Mutating an antibody against a Myxococcus HicB family antitoxin

The target was a HicB family antitoxin from a type II toxin-antitoxin system of Myxococcus, possibly a single domain of the protein. Its binding site combined a strand, the helices beside it and a second group of strand residues.

Target sequence: MSCRRLSLIYSSKRTSSGWRVSITADGLAPVSEEAPTSDEAKTAAYASLQRLVDESEARGRPIRIEDYAVQTQFDPEEVFQ

Starting antibody Fv: VH: QVQLVQSGAEVKKPGSSVKVSCKASGGTLSESPISWVRQAPGQGLEWMGWIVPFFKKKNYAQKFQGRVIITADESSNTAYMELNSLKSEDTAVYYCAKIVIFIVEDDDSSNNEIKTIWGQGTMVTVSS VL: DIVLTQTPLSLPVSLGDQASISCRSSQSLVEDYVYNNMHWYLQKPGQSPKLLIYKISNRYSGVPDRFSGSGSGTDFTLKISRVEAEDLGVYFCSQIDDDQQITFGAGTKLELK

Below, H: and L: mark the antibody's heavy and light chains, and unprefixed residues belong to the target. Numbering is sequential along each chain. All structures and binding changes were computed, not measured, the changes reflecting how a structure prediction model scored each interface. Each candidate was compared with the parent, the best design up to that point.

The first candidate, H:p.Ser32Thr + H:p.Phe55Lys, was far inferior by the score. In the parent, H:Ser32 of CDR-H1 lay against Phe74, and H:Phe55 of CDR-H2 against Leu8, Tyr10 and Leu49. The mutant could not be placed reliably. A charged lysine would plausibly suit that hydrophobic patch poorly, although the two mutations were not separated.

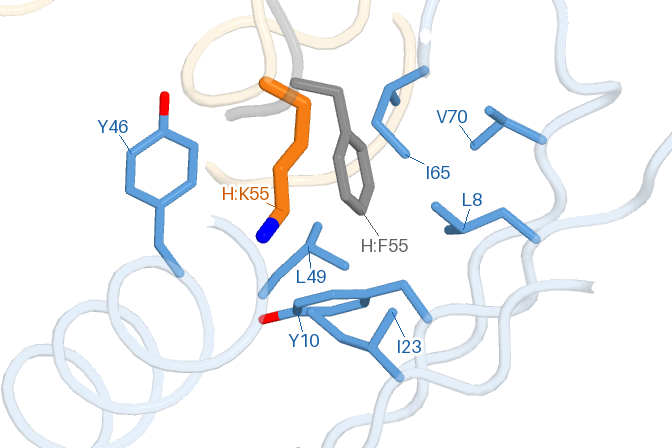
H:p.Phe55Lys laid onto the parent's pose near Leu8, Tyr10 and Leu49, with the old side chain gray, the new one orange and target residues blue. Each close-up shows one of several predicted models, with close polar atoms joined by dashes; the text follows the consensus of the predictions, so the two can differ.

H:p.Lys115Arg underperformed in silico. The CDR-H3 lysine had rested on Phe80. Arginine kept the charge but ended in a broader, flat group, and with no dependable model of this complex, the cause remained unclear.

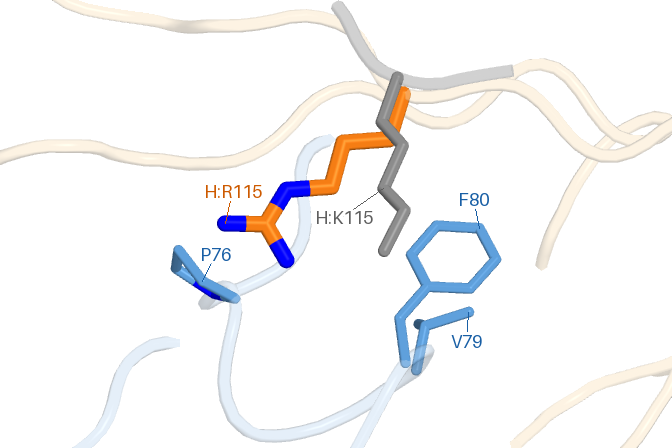
H:p.Lys115Arg beside Pro76, Val79 and Phe80.

With H:p.Pro33Arg + H:p.Lys115Leu, the modelled interaction became much weaker. H:Pro33 had only grazed Thr72, while H:Lys115 had met Phe80, and the new binding geometry was uncertain. Replacing a compact, rigid proline with a long cation may have disturbed CDR-H1, but the leucine could also have contributed.

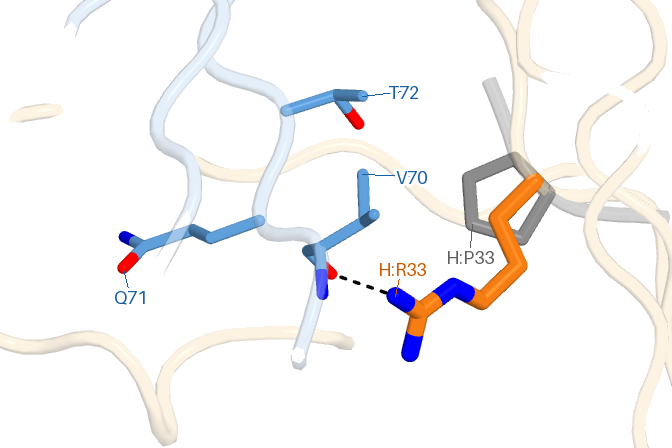
H:p.Pro33Arg near Val70, Gln71 and Thr72.

H:p.Phe55Tyr was computed to be strongly unfavorable. It added only a hydroxyl to the ring that had sat against Leu8, Tyr10 and Leu49, yet no convincing complex emerged. Together with the lysine candidate, this suggested a patch with little tolerance for polar groups.

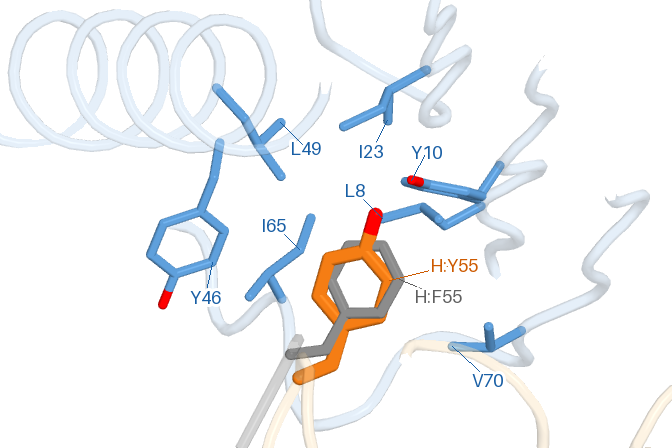
H:p.Phe55Tyr among Leu8, Tyr10, Leu49 and Ile65.

H:p.Val104Tyr + L:p.Gln100Tyr underperformed by a wide margin. H:Val104 had merely brushed Lys13, whereas L:Gln100 of CDR-L3 had lain against Gln71 and hydrogen-bonded to Thr72 and the Val70 backbone. The mutant's placement was unresolved. A bulky ring might not reproduce the amide's bonds, though neither tyrosine was tested alone.

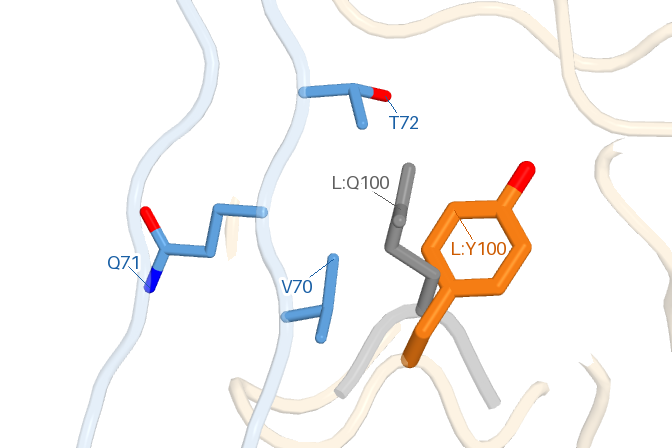
L:p.Gln100Tyr laid onto the parent's pose near Val70, Gln71 and Thr72.

H:p.Ile101Asn + H:p.Lys115Arg was superior by the score and became the parent. In CDR-H3, H:Asn101 kept the isoleucine's backbone-to-backbone hydrogen bond with Phe74, while H:Arg115 gave up the lysine's contact with Phe80 and just reached Pro76. Since arginine alone had been unfavorable, the gain probably depended on asparagine, whose amide could suit the exposed edge of a strand. These contacts did not themselves explain it.

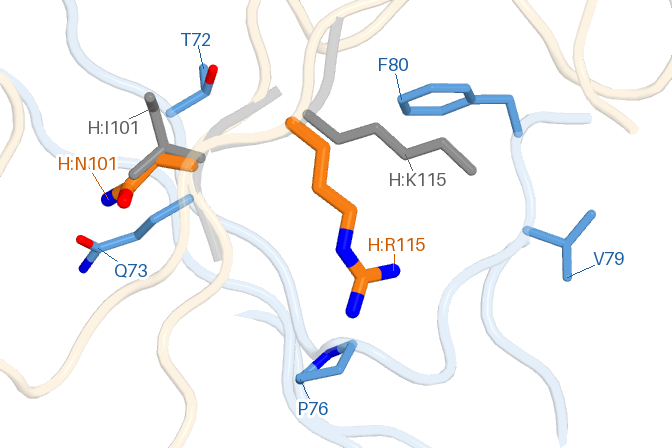
H:p.Ile101Asn + H:p.Lys115Arg with Thr72, Gln73, Pro76, Val79 and Phe80.

The modelled interaction weakened sharply with H:p.Phe54Gln. This CDR-H2 ring had packed against Tyr10, Lys42 and Tyr46, and the mutant had no trustworthy pose. A flexible, polar glutamine was presumably a poor substitute for a flat surface among aromatic rings and the aliphatic part of a lysine.

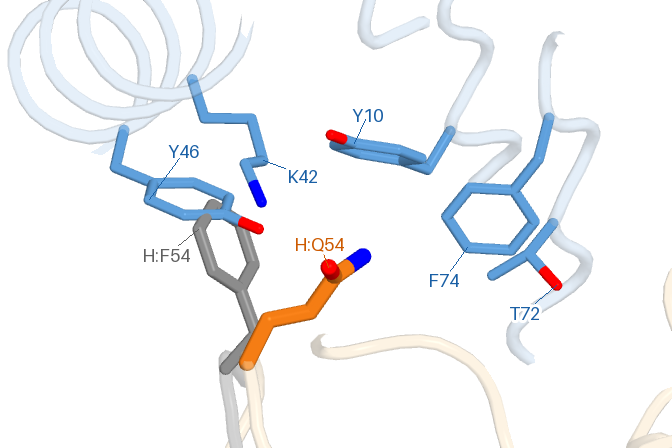
H:p.Phe54Gln near Tyr10, Lys42 and Tyr46.

H:p.Glu31Asp outperformed the parent in silico and was carried forward. The shorter CDR-H1 acid gave up packing on Tyr10, Lys42 and Phe74 but kept the salt bridge to Lys42, despite lying near the like-charged Glu78. H:Ser32 now also met Val79, and H:Pro33 met Phe74. Removing a methylene may have let the loop settle closer while preserving the ion pair.

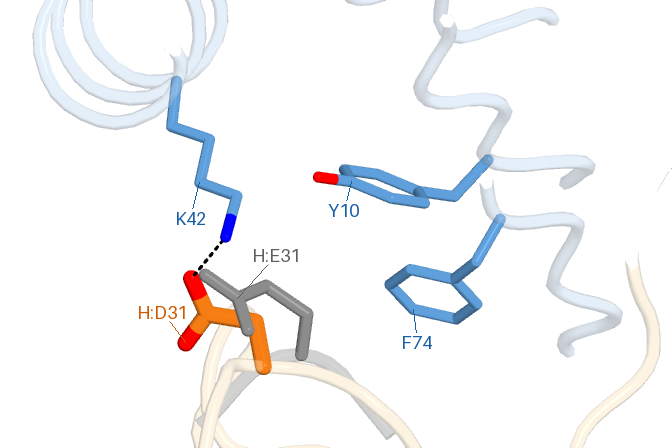
H:p.Glu31Asp beside Tyr10, Lys42 and Phe74.

H:p.Ser32Tyr proved far inferior by the score. Serine had nestled against Phe74 and Val79. Tyrosine reached Phe74, Phe80 and Gln81, and hydrogen-bonded to Glu78 and the Val79 backbone. However, framework residue H:Val2 shifted from Phe80 to Gln81, and a bond that H:Asn101 made to the Thr72 backbone in the parent disappeared. The large ring may have gained its contacts by displacing better ones.

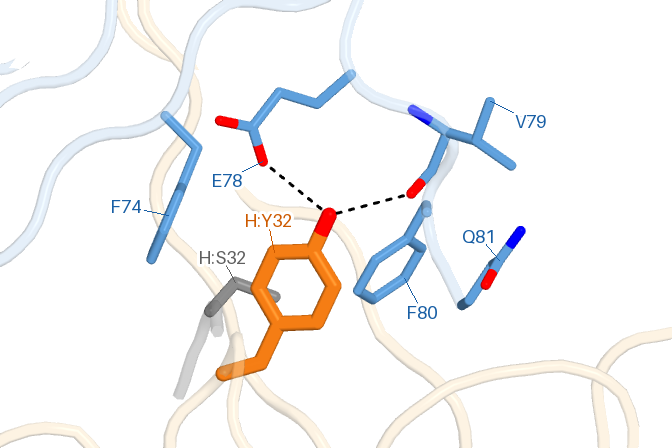
H:p.Ser32Tyr with Phe74, Glu78, Val79, Phe80 and Gln81.

L:p.Tyr35Asp was computed to be highly unfavorable. The CDR-L1 tyrosine had covered Gln71 and hydrogen-bonded to the Thr72 backbone, whereas aspartate made no lasting contact. Hydrogen bonds from H:Asn101 to Thr72, L:Tyr33 to Gln73 and L:Asp98 to Gln71 also vanished. The short acid apparently could not reach a strand that the tyrosine had helped hold in position.

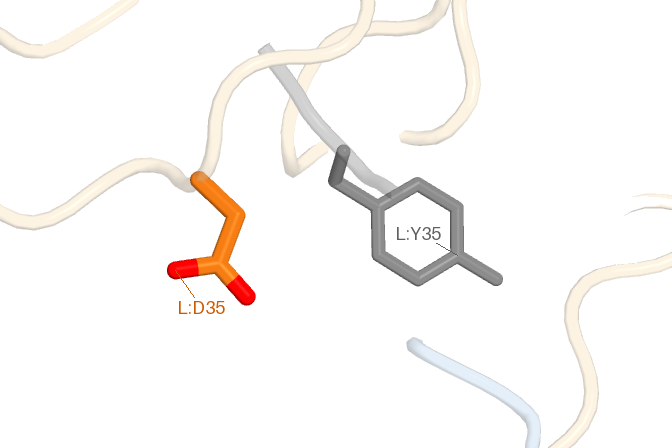
L:p.Tyr35Asp, with the parent laid onto the new pose and no target residue close enough to be drawn.

With H:p.Phe102Val, the modelled interaction grew much stronger, and this candidate became the parent. The CDR-H3 phenylalanine had contacted Phe74 and Pro76, while valine kept only Pro76. Next door, H:Ile103 gained packing on Lys13 and Phe74, and H:Asp106 formed a salt bridge with Arg20, although L:Tyr33 lost its bond to Gln73. A smaller, beta-branched residue, well suited to extended backbones, probably let the loop fit better.

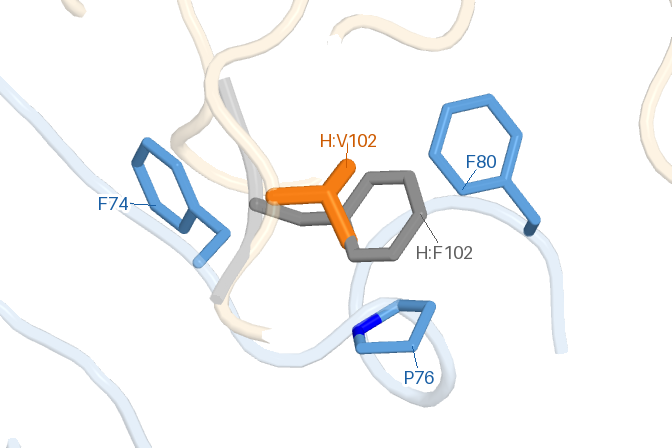
H:p.Phe102Val near Phe74, Pro76 and Phe80.

L:p.Asp98Leu underperformed in silico. The backbone of this CDR-L3 aspartate had hydrogen-bonded to Gln71, but leucine only skimmed Ala69, Val70 and Gln71. Because the lost bond came from the main chain, the side chain may have acted indirectly, through the loop's shape.

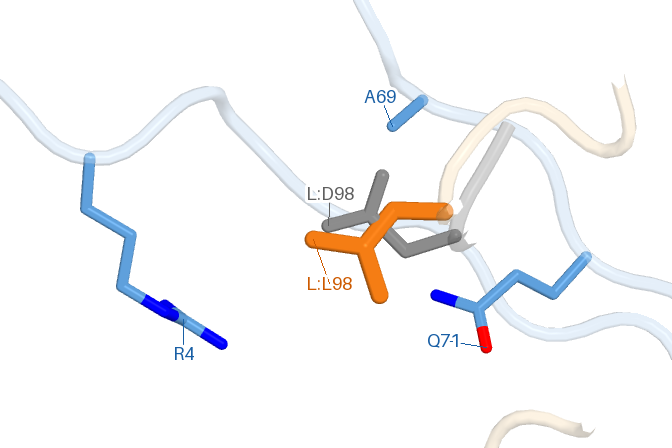
L:p.Asp98Leu near Arg4, Ala69 and Gln71.

H:p.Asn101Ile, which restored the starting residue, was inferior by the score. Isoleucine retained the packing on Gln73 and the backbone pairing with Phe74, but lost the hydrogen bond to the Thr72 backbone. A new bond from L:Tyr33 to Gln71 evidently did not compensate. This single mutation supported the earlier inference that the amide mattered.

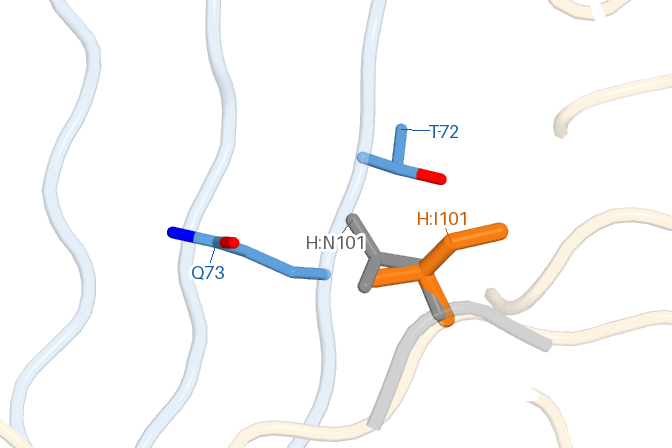
H:p.Asn101Ile beside Thr72 and Gln73.

H:p.Asp31Tyr + H:p.Ser109Ala weakened the modelled interaction. Tyrosine still packed on Lys42 and formed a hydrogen bond with Asp39, but the salt bridge was gone, as was a contact between H:Phe54 and Ile23. Both serine and alanine at H:109 made only marginal contact with Gln73. The lost charge was the likelier cause, though this pair could not establish it.

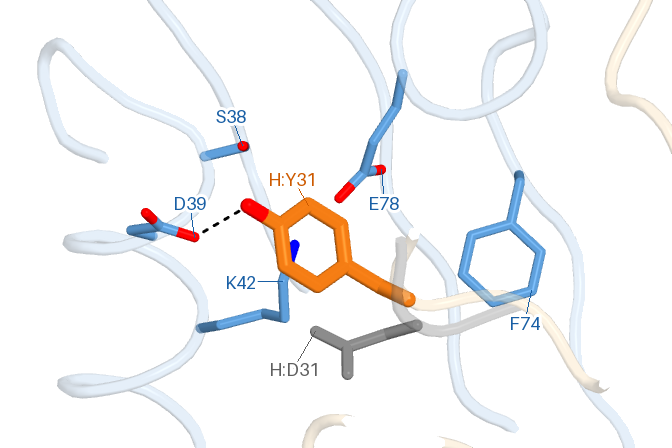
H:p.Asp31Tyr with Asp39, Lys42, Phe74 and Glu78.

H:p.Arg115Asn + L:p.Asp98Leu was computed to be unfavorable. H:Arg115 spanned Pro76 and Phe80 in this parent, and the shorter asparagine kept only Phe80. The leucine again lost the backbone bond to Gln71, and the salt bridge between H:Asp106 and Arg20 also disappeared. Since leucine alone had underperformed, the effect of asparagine remained uncertain.

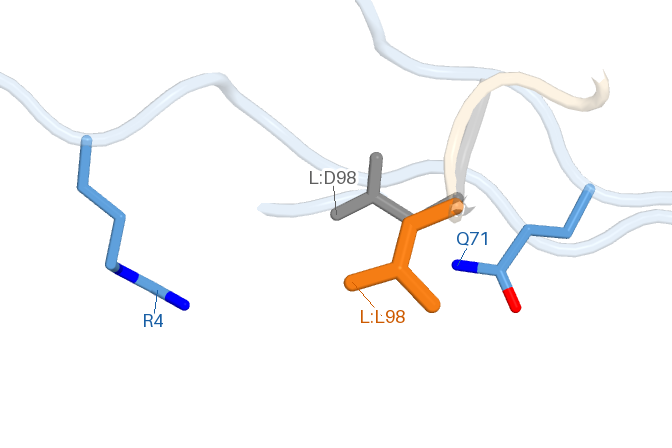
L:p.Asp98Leu near Arg4 and Gln71.

H:p.Asp31His was inferior to the parent by the score. Histidine hydrogen-bonded to Asp39 and lay against Glu78, but gave up the salt bridge to Lys42, while H:Phe54 left Ile23 and H:Ile103 left Phe74. As with tyrosine, a ring that engaged the neighboring acid seemed a poor exchange for a carboxylate paired with lysine.

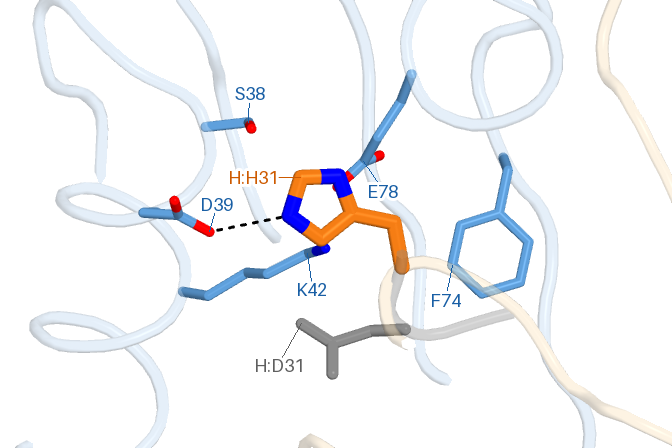
H:p.Asp31His with Asp39, Lys42, Phe74 and Glu78.

With H:p.Asn101Val, the modelled interaction became weaker. Valine, like isoleucine, preserved the contacts with Gln73 and Phe74 but not the bond to the Thr72 backbone, and L:Asp98 also lost its bond to Gln71. The shared outcome of two differently sized hydrophobic residues pointed to the missing amide more than to bulk.

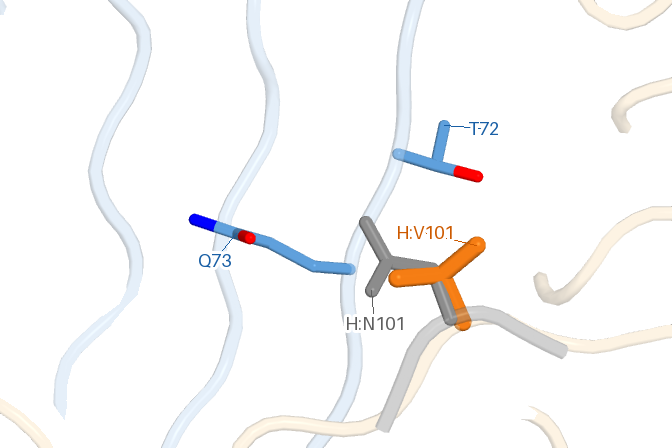
H:p.Asn101Val beside Thr72 and Gln73.

The best design overall was therefore H:p.Glu31Asp + H:p.Ile101Asn + H:p.Phe102Val + H:p.Lys115Arg, with the light chain unchanged. It far outperformed the starting antibody in silico, and its interface was predicted with confidence.

Final antibody Fv: VH: QVQLVQSGAEVKKPGSSVKVSCKASGGTLSDSPISWVRQAPGQGLEWMGWIVPFFKKKNYAQKFQGRVIITADESSNTAYMELNSLKSEDTAVYYCAKIVNVIVEDDDSSNNEIRTIWGQGTMVTVSS VL: DIVLTQTPLSLPVSLGDQASISCRSSQSLVEDYVYNNMHWYLQKPGQSPKLLIYKISNRYSGVPDRFSGSGSGTDFTLKISRVEAEDLGVYFCSQIDDDQQITFGAGTKLELK

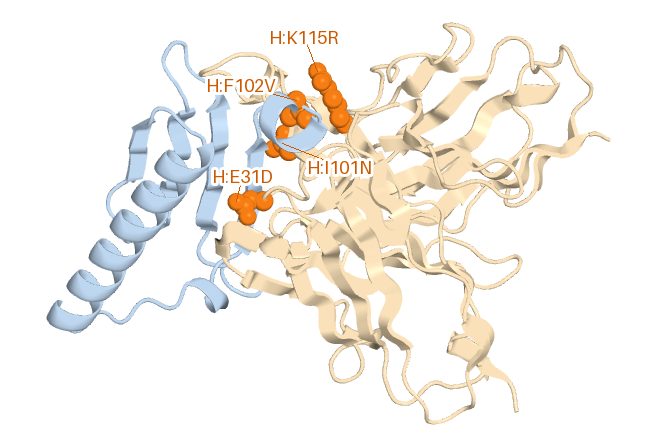
The whole final complex, with the target pale blue, the antibody pale orange and the side chains that differ from the start as orange spheres.

The predictions favored a binder that engaged the strand from Ala69 to Phe74 through hydrogen bonds, many of them to its backbone. H:Asn101 and H:Ile103 paired with Phe74, and the amide at H:101 was preferred to isoleucine or valine, probably for its bond to Thr72. The light chain completed this network with the long reach of L:Tyr35 and the polar L:Asp98, L:Asp99 and L:Gln100.

Beside the strand, the predictions favored phenylalanines at H:54 and H:55, over the patch formed by Leu8, Tyr10, Ile23, Tyr46, Leu49 and Ile65. Near Phe74, smaller side chains did better: serine over tyrosine at H:32, valine over phenylalanine at H:102, and a short acid at H:31 facing Lys42. Salt bridges from H:Asp106 to Arg20 and L:Asp99 to Arg5 were present but not tested directly, and H:Arg115 covered Pro76 and Phe80 without a demonstrated benefit of its own. The changes to avoid, by these predictions, were polar groups on the hydrophobic patch, rings at H:31 or H:32, and substitutions that cost hydrogen bonds to the strand.